Designing a minibinder against a DUF4276 family protein

The target is a DUF4276 family protein from unclassified Planctomycetota, and the sequence used may be one domain of it.

Target sequence: MNRVRVLVEGQTEESFVNKVIAPHLTNRGVHIYPILLRGRGGSFRYQRARKEIGNSLKEDRGLFCTTLVDFYGMPTDWPGRSQANSHSDTGEKARVVEQALLADVQQLMGDSFDPVRFIPYVQMHEFEAILFSDPNRLSESLGRRDLSDRFVAIREAFSCPEEINDNEQTAPSKRILAICPDYKKVIDGTVAAGKIGLSSIRDECPHFNEWVCKLEKLGEDS

Starting binder, 63 residues: GLDGLSPMQRFDLAVYLYQNGIEFDFNAFNLADYLFGDDDDDDDANDPEVVRAYFLRYIRRLQ

The two are predicted to dock like this:
Amino acid sequence: MNRVRVLVEGQTEESFVNKVIAPHLTNRGVHIYPILLRGRGGSFRYQRARKEIGNSLKEDRGLFCTTLVDFYGMPTDWPGRSQANSHSDTGEKARVVEQALLADVQQLMGDSFDPVRFIPYVQMHEFEAILFSDPNRLSESLGRRDLSDRFVAIREAFSCPEEINDNEQTAPSKRILAICPDYKKVIDGTVAAGKIGLSSIRDECPHFNEWVCKLEKLGEDS
Amino acid sequence: GLDGLSPMQRFDLAVYLYQNGIEFDFNAFNLADYLFGDDDDDDDANDPEVVRAYFLRYIRRLQ
């Protein structure tokens, strides 16, 4: 069984990986487990993430490494993050950061490093975007079916959930808070993601689905 | 002990014990570490009744 370490930003993403993604991948011969960047006084600065990626890849030559980090709020010391600001297309923003991450990890690891061992992934524009994959199920999971039309209206304004904006007023989490002020990311976000389910998220989120496909392929080569 | 468990592992154990009707010392689990780990609600994290209310909210949402 191929092992994949995923660097996650926070406890919501840690829970999502363990409760939603890992069961799916285990059935496909892939063991994925998270490393929390912000936990226990950790820093979200790239120096910390770079060190953890390098340590992971050096300690176990059979280990794959991936990321699950939000574009929104990503510090500018992350490779490609400032350059991504010159693009308006969501897919291009993600690719600029992800390609820069891969290039920096290749530089860190040296010429003999097999780049397939590092799979960079940036969640556009933040974790809560995936909750709009099923806005009716989102409202249901919050115990607020009465809010369904409001979440549906947000989803319908965009071609997919990953297109939902990335600024302080319009980020996915801010839109949820504007409708449901008592929303708590760890409690409500993780439960909602589980109830919406991986299949629905993959159907609605092309960039996320591409990431899961890459992870699934690691089990096919065993 | 609980000392070898991460905040998520302690939280998941508390959920399991609660759902199976197994008595446990709620405050010994330090559930605020998980429930408020991603949020900036430090004042609420210090109130055991608030922490218990959020834990029970999570249980209800799982159903």

The site joins two parts of the target. One runs from Gly10 to Lys19 and is mostly polar. The other, from Asp182 to Lys195, sets hydrophobic Val186, Ile187 and Val191 among charged residues, with Leu142 nearby. All structures and effects on binding here come from calculation, not experiment. Each round alters the template, meaning the best binder so far, and is compared with it.

Round 1. The changes p.Leu5Gln, p.Tyr34Phe and p.Asp38His together score below the template, and no reliable complex is predicted. Binder Leu5 has no lasting contact, but Tyr34 hydrogen-bonds to target Ser15, and Asp38 to target Thr12 and the nearby backbone. Phenylalanine lacks the hydroxyl and histidine the carboxylate, though no single change can be blamed.

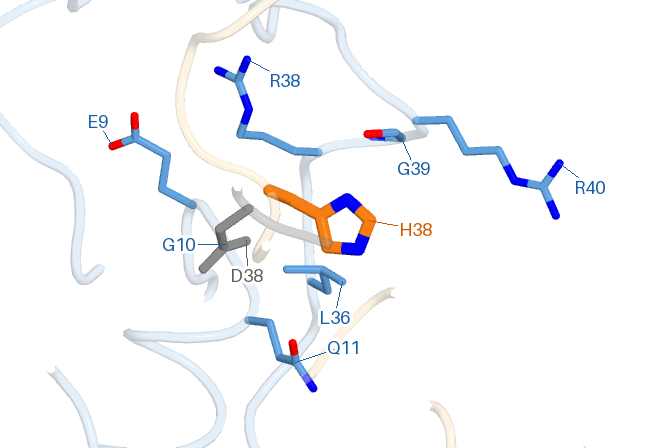
p.Asp38His (old side chain gray, new orange) near target residues in blue, including Gly10, Gln11 and Arg40. Dashes in these pictures mark polar contacts in a single prediction; the discussion ignores those that don't recur across predictions.

Round 2. With p.Tyr58Asp, the binder is far less likely to bind, by the model, and has no dependable placement. In the template, this helix 3 tyrosine covers target Ile187 and Val191 and hydrogen-bonds to Lys19. A short, charged side chain probably suits that hydrophobic patch poorly.

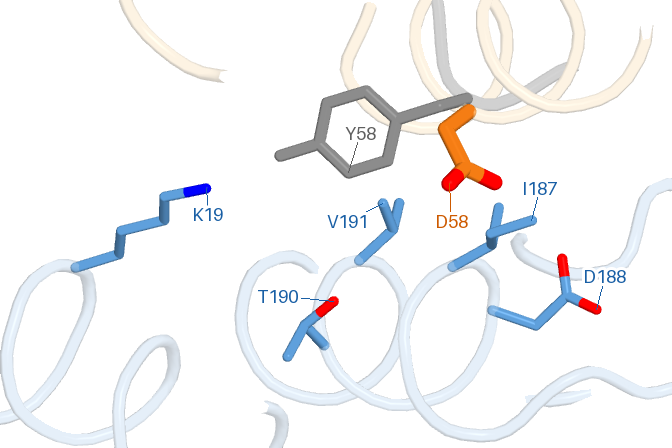
p.Tyr58Asp laid onto the template's pose, with target Lys19, Ile187 and Val191.

Round 3. The change p.Asn27Asp scores level with the template and is not kept. Neither side chain at this loop position holds a contact with the target. Binder Asp38 loses its contacts with target Gly10 and Gln11 at no evident cost.

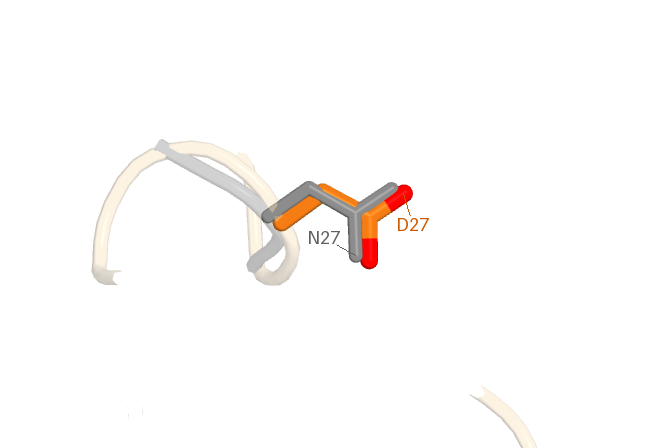
p.Asn27Asp, with no target residue close enough to draw.

Round 4. The variant p.Gly37Leu scores far below the template, and its position on the target is uncertain. Binder Gly37, in the loop after helix 2, only grazes target Gln11. Leucine may fit that turn badly, but so faint a contact does not explain the drop.

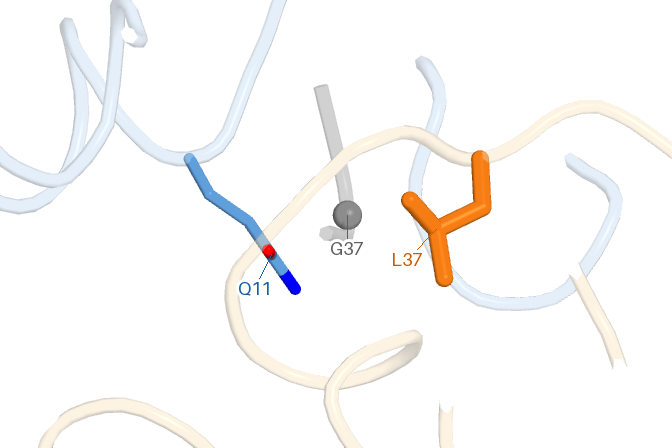
p.Gly37Leu laid onto the template's pose, beside target Gln11.

Round 5. By the model, p.Tyr58Ile makes binding much less likely and leaves the complex poorly defined. Isoleucine is hydrophobic, but shorter than tyrosine and branched near the backbone. Covering target Ile187 and Val191 seems to take the reach or flat face of a ring.

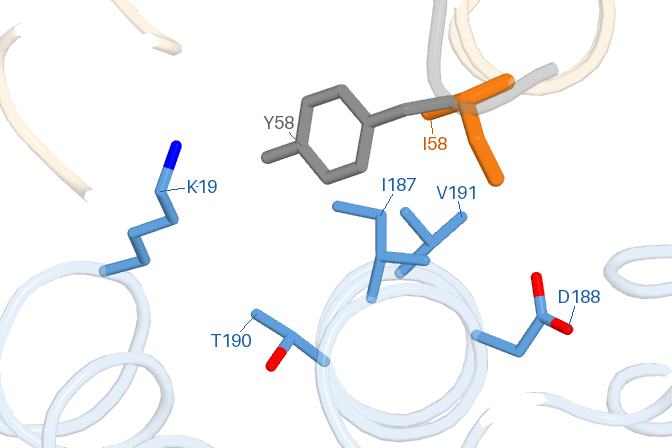
p.Tyr58Ile, with target Lys19, Ile187 and Val191.

Round 6. Together, p.Asp33Gln, p.Gly37His and p.Asp41His score about the same as the template, which stays. Binder positions 33 and 37 still only brush target Gln11, with His37 also skimming Val186, and position 41 remains free of steady contact. In this combination, at least, position 37 accepts a large side chain.

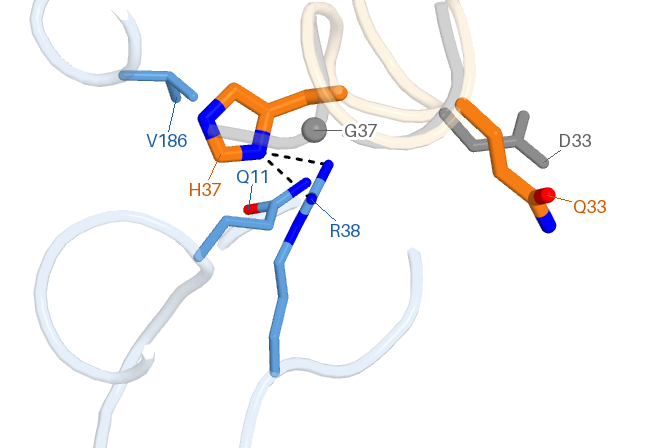
p.Gly37His and p.Asp33Gln, with target Gln11, Arg38 and Val186.

Round 7. With p.Asp38Leu, the model finds binding about as likely as before, and the template stays. The aspartate's hydrogen bonds to target Thr12 go, as does its closeness to the like-charged Glu13. Leucine lies against target Gln11, Gly39 and Arg40, while binder Asp33 and Asp39 form salt bridges with target Arg40 and Arg38, respectively. These gains may offset the losses, which include the bond from binder Tyr58 to target Lys19.

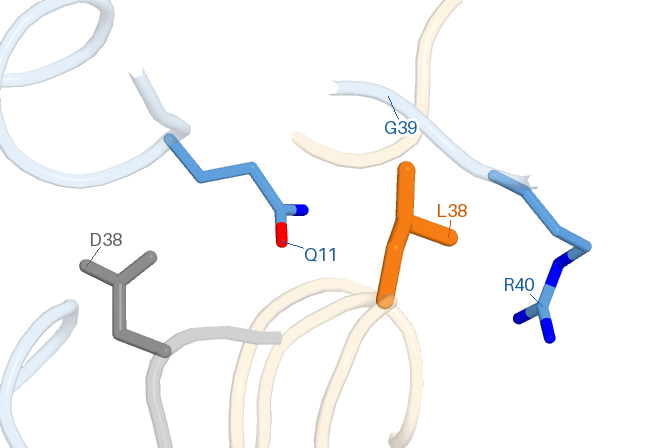
p.Asp38Leu, with the old binder laid onto the new pose, near target Gln11, Gly39 and Arg40.

Round 8. The change p.Tyr58Phe scores below the template, without a trustworthy pose. It keeps the ring that lies over target Ile187 and Val191 but removes the hydroxyl that reaches Lys19. The loss is smaller than with aspartate or isoleucine, suggesting that the ring does much of the work and the hydroxyl adds to it.

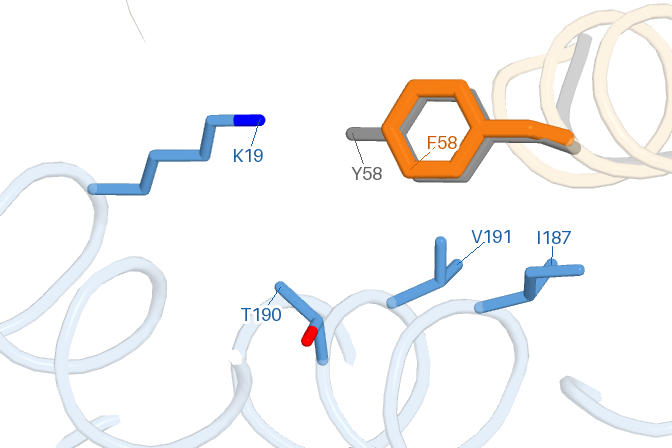
p.Tyr58Phe, with target Lys19, Ile187, Thr190 and Val191.

Round 9. A binder carrying p.Leu62Phe is less likely to bind, by the model, and cannot be placed with confidence. Leu62, near the end of helix 3, rests against target Val191. A wider, stiffer side chain may not fit there.

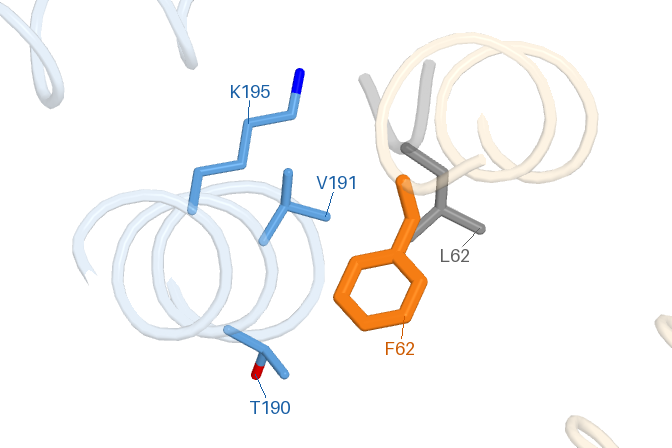
p.Leu62Phe, with target Thr190, Val191 and Lys195.

Round 10. The variant p.Arg61Gly scores above the template and replaces it. Binder Arg61 forms a salt bridge with target Asp188, hydrogen-bonds to the backbone of Ser141 and Leu142, and leans on Leu142 and Val191. Glycine keeps only the backbone bond to target Lys195, so local contacts do not explain the gain. It may come from the binder's acidic loop, where Asp38 and Asp39 now meet target Lys185 and Asp39 also meets Lys184.

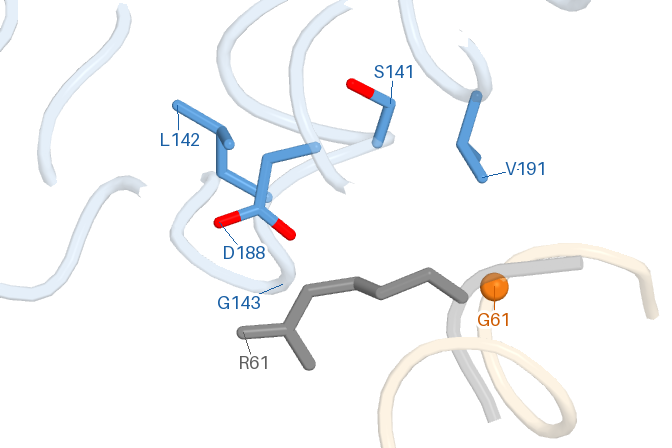
p.Arg61Gly, with target Ser141, Leu142, Asp188 and Val191.

Round 11. The combination of p.Phe11Trp, p.Asp12Glu and p.Asp38Asn scores below the template. Binder Trp11 makes fuller contact with target Ile187, and Glu12 preserves the salt bridge to Lys19. Asn38, however, gives up the aspartate's hydrogen bonds to target Gln11 and Thr12 and merely grazes Gly39. That is the most visible loss, although its effect is not isolated.

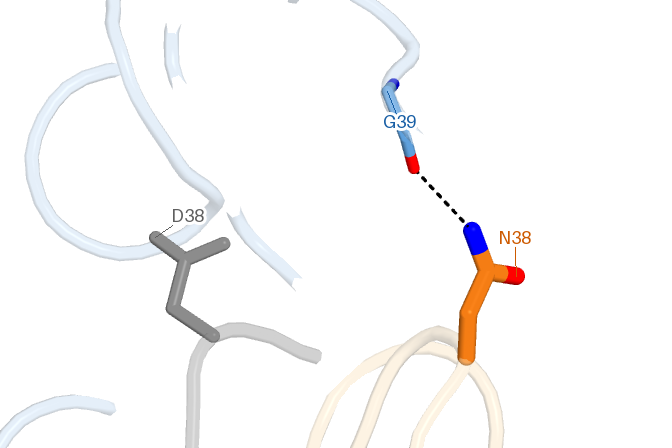
p.Asp38Asn, with the old binder laid onto the new pose, near target Gly39.

Round 12. By the model, p.Tyr34Arg, p.Arg57Lys and p.Leu62Val make binding far less likely, and no convincing complex emerges. Arginine puts a charge where the Tyr34 ring lies over target Val186 and Ile187. Lysine keeps the charge of Arg57 but lacks the forked tip that can bridge target Asp182 and Asp188. Either could be costly, and a share for binder position 62, only lightly against Val191, cannot be excluded.

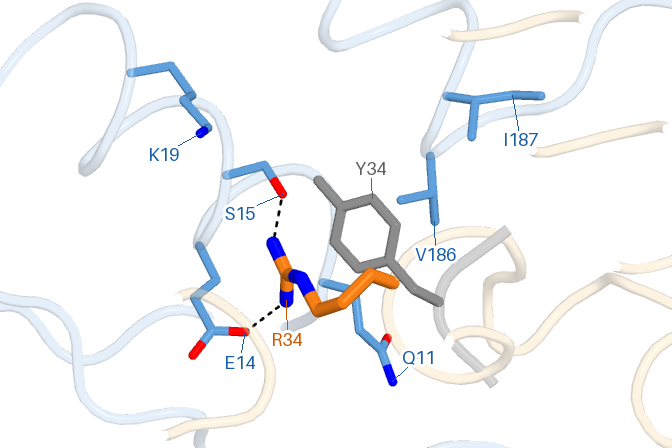
p.Tyr34Arg, with target Ser15, Lys19, Val186 and Ile187.

Round 13. The change p.Asp39Gly scores below the template. Binder Asp39 lies against target Lys184 and Lys185 and hydrogen-bonds to the Lys185 backbone, whereas glycine holds no contact. Binder Phe36 also leaves target Lys184, suggesting that the aspartate helps seat this stretch beside the lysines.

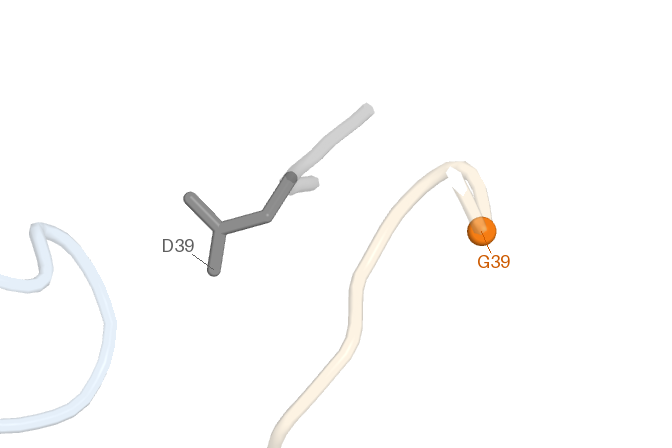
p.Asp39Gly, with the old binder laid onto the new pose and no target residue close enough to draw.

Round 14. With p.Arg57Ala, the binder scores far below the template and has no reliable pose. Alanine can make neither the salt bridges to target Asp182 and Asp188 nor the side-chain bond to the Asp182 backbone. This arginine appears to anchor helix 3.

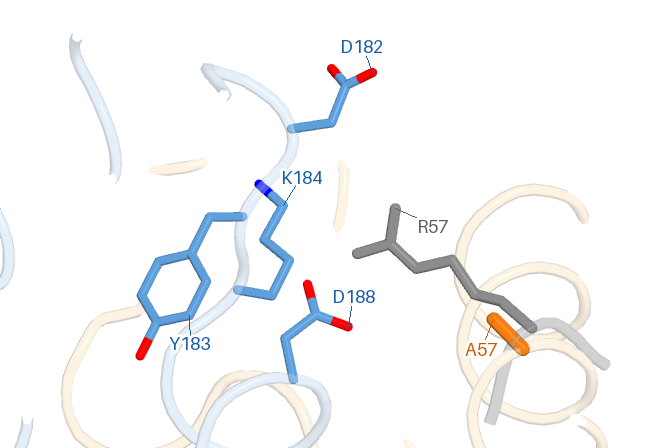
p.Arg57Ala, with target Asp182, Tyr183, Lys184 and Asp188.

Round 15. The change p.Gly37Ala makes binding more likely, by the model, and enters the template. The added methyl group turns a glancing touch on target Gln11 into real packing, although binder Asp33 loses its backbone bond to that residue. Alanine may also steady the loop. Since leucine fares badly here and histidine is tolerated in combination, size alone is no guide.

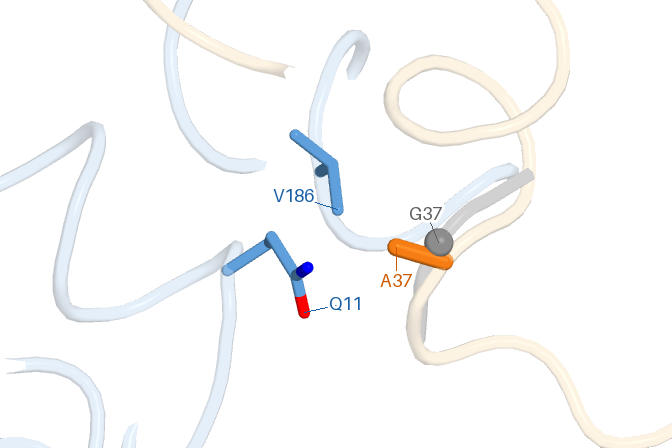
p.Gly37Ala, with target Gln11 and Val186.

Round 16. The variant p.Tyr34Pro scores far below the template. Binder Tyr34 here hydrogen-bonds to target Ser15 and Lys19 and covers Val186 and Ile187, linking both parts of the site. Proline only skims target Gln11 and Val186, and it may also distort helix 2.

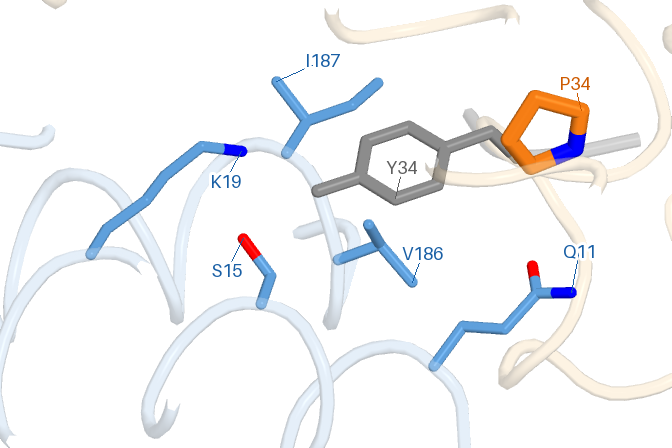
p.Tyr34Pro, with target Gln11, Ser15, Lys19, Val186 and Ile187.

Round 17. A binder with p.Leu35Phe is much less likely to bind, by the model. Both side chains contact target Ile187, but binder Phe36 now loses target Lys184, and Asp38 loses Gly10 and its bond to the Gln11 backbone. The ring may be too bulky, displacing the end of helix 2.

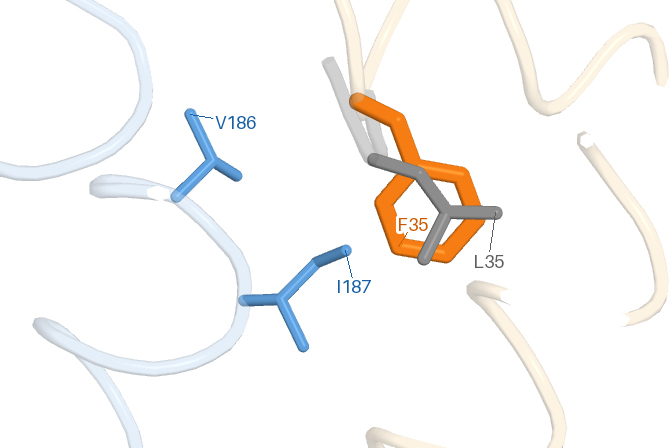
p.Leu35Phe, with target Val186 and Ile187.

Round 18. Together, p.Met8Glu, p.Leu35Ile and p.Gly61Arg score above the template and are kept. In helix 1, Met8 simply lies against target Glu14 and Asn18, while Glu8 hydrogen-bonds to Ser15 and Asn18 and forms a salt bridge with Lys19, despite the like charge of Glu14. Binder Ile35 stays against target Ile187, which Phe11 now also contacts firmly. The restored Arg61 regains target Asp188 and Leu142. Glutamate plausibly suits this polar face, but the gain belongs to the set.

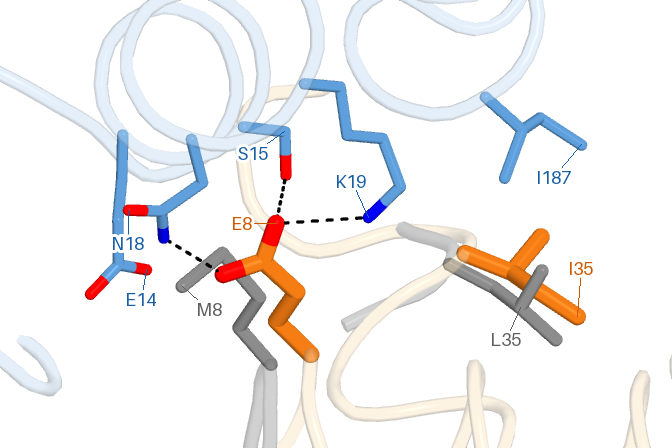
p.Met8Glu and p.Leu35Ile, with target Glu14, Ser15, Asn18, Lys19 and Ile187.

The round 18 design is the best overall. It differs from the start by p.Met8Glu, p.Leu35Ile and p.Gly37Ala, scores far above it, and has a confidently predicted interface.

Final binder: GLDGLSPEQRFDLAVYLYQNGIEFDFNAFNLADYIFADDDDDDDANDPEVVRAYFLRYIRRLQ

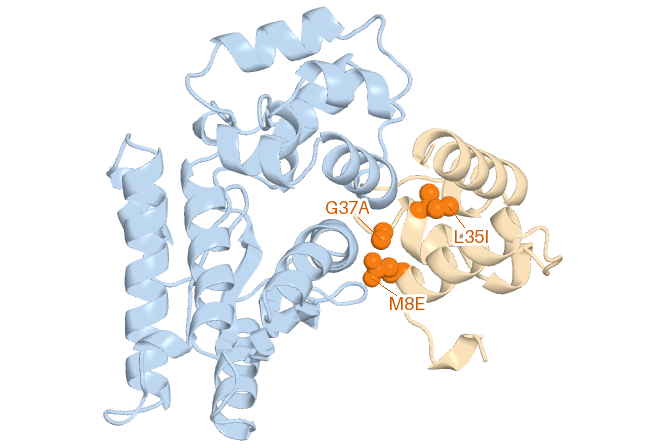
The final complex, with the target pale blue, the binder pale orange and side chains that differ from the start as orange spheres.

The predictions favor a hydrophobic center over target Val186, Ile187 and Val191, built from tyrosines at binder positions 34 and 58 and an aliphatic side chain at 35, supported by Phe11 and Tyr54. Complementary charges surround it: Arg57 faces target Asp182 and Asp188, acids at binder positions 8 and 12 face Lys19, and Asp39 and Asp42 sit by Lys184. Alanine suits binder position 37. Position 38 accepts aspartate or, with different contacts, leucine, and the best design has arginine at 61, though glycine scores above it in an earlier template. The predictions argue against replacing either central tyrosine, stripping the side chain from Arg57 or Asp39, putting leucine at 37, or putting phenylalanine at 35 or 62.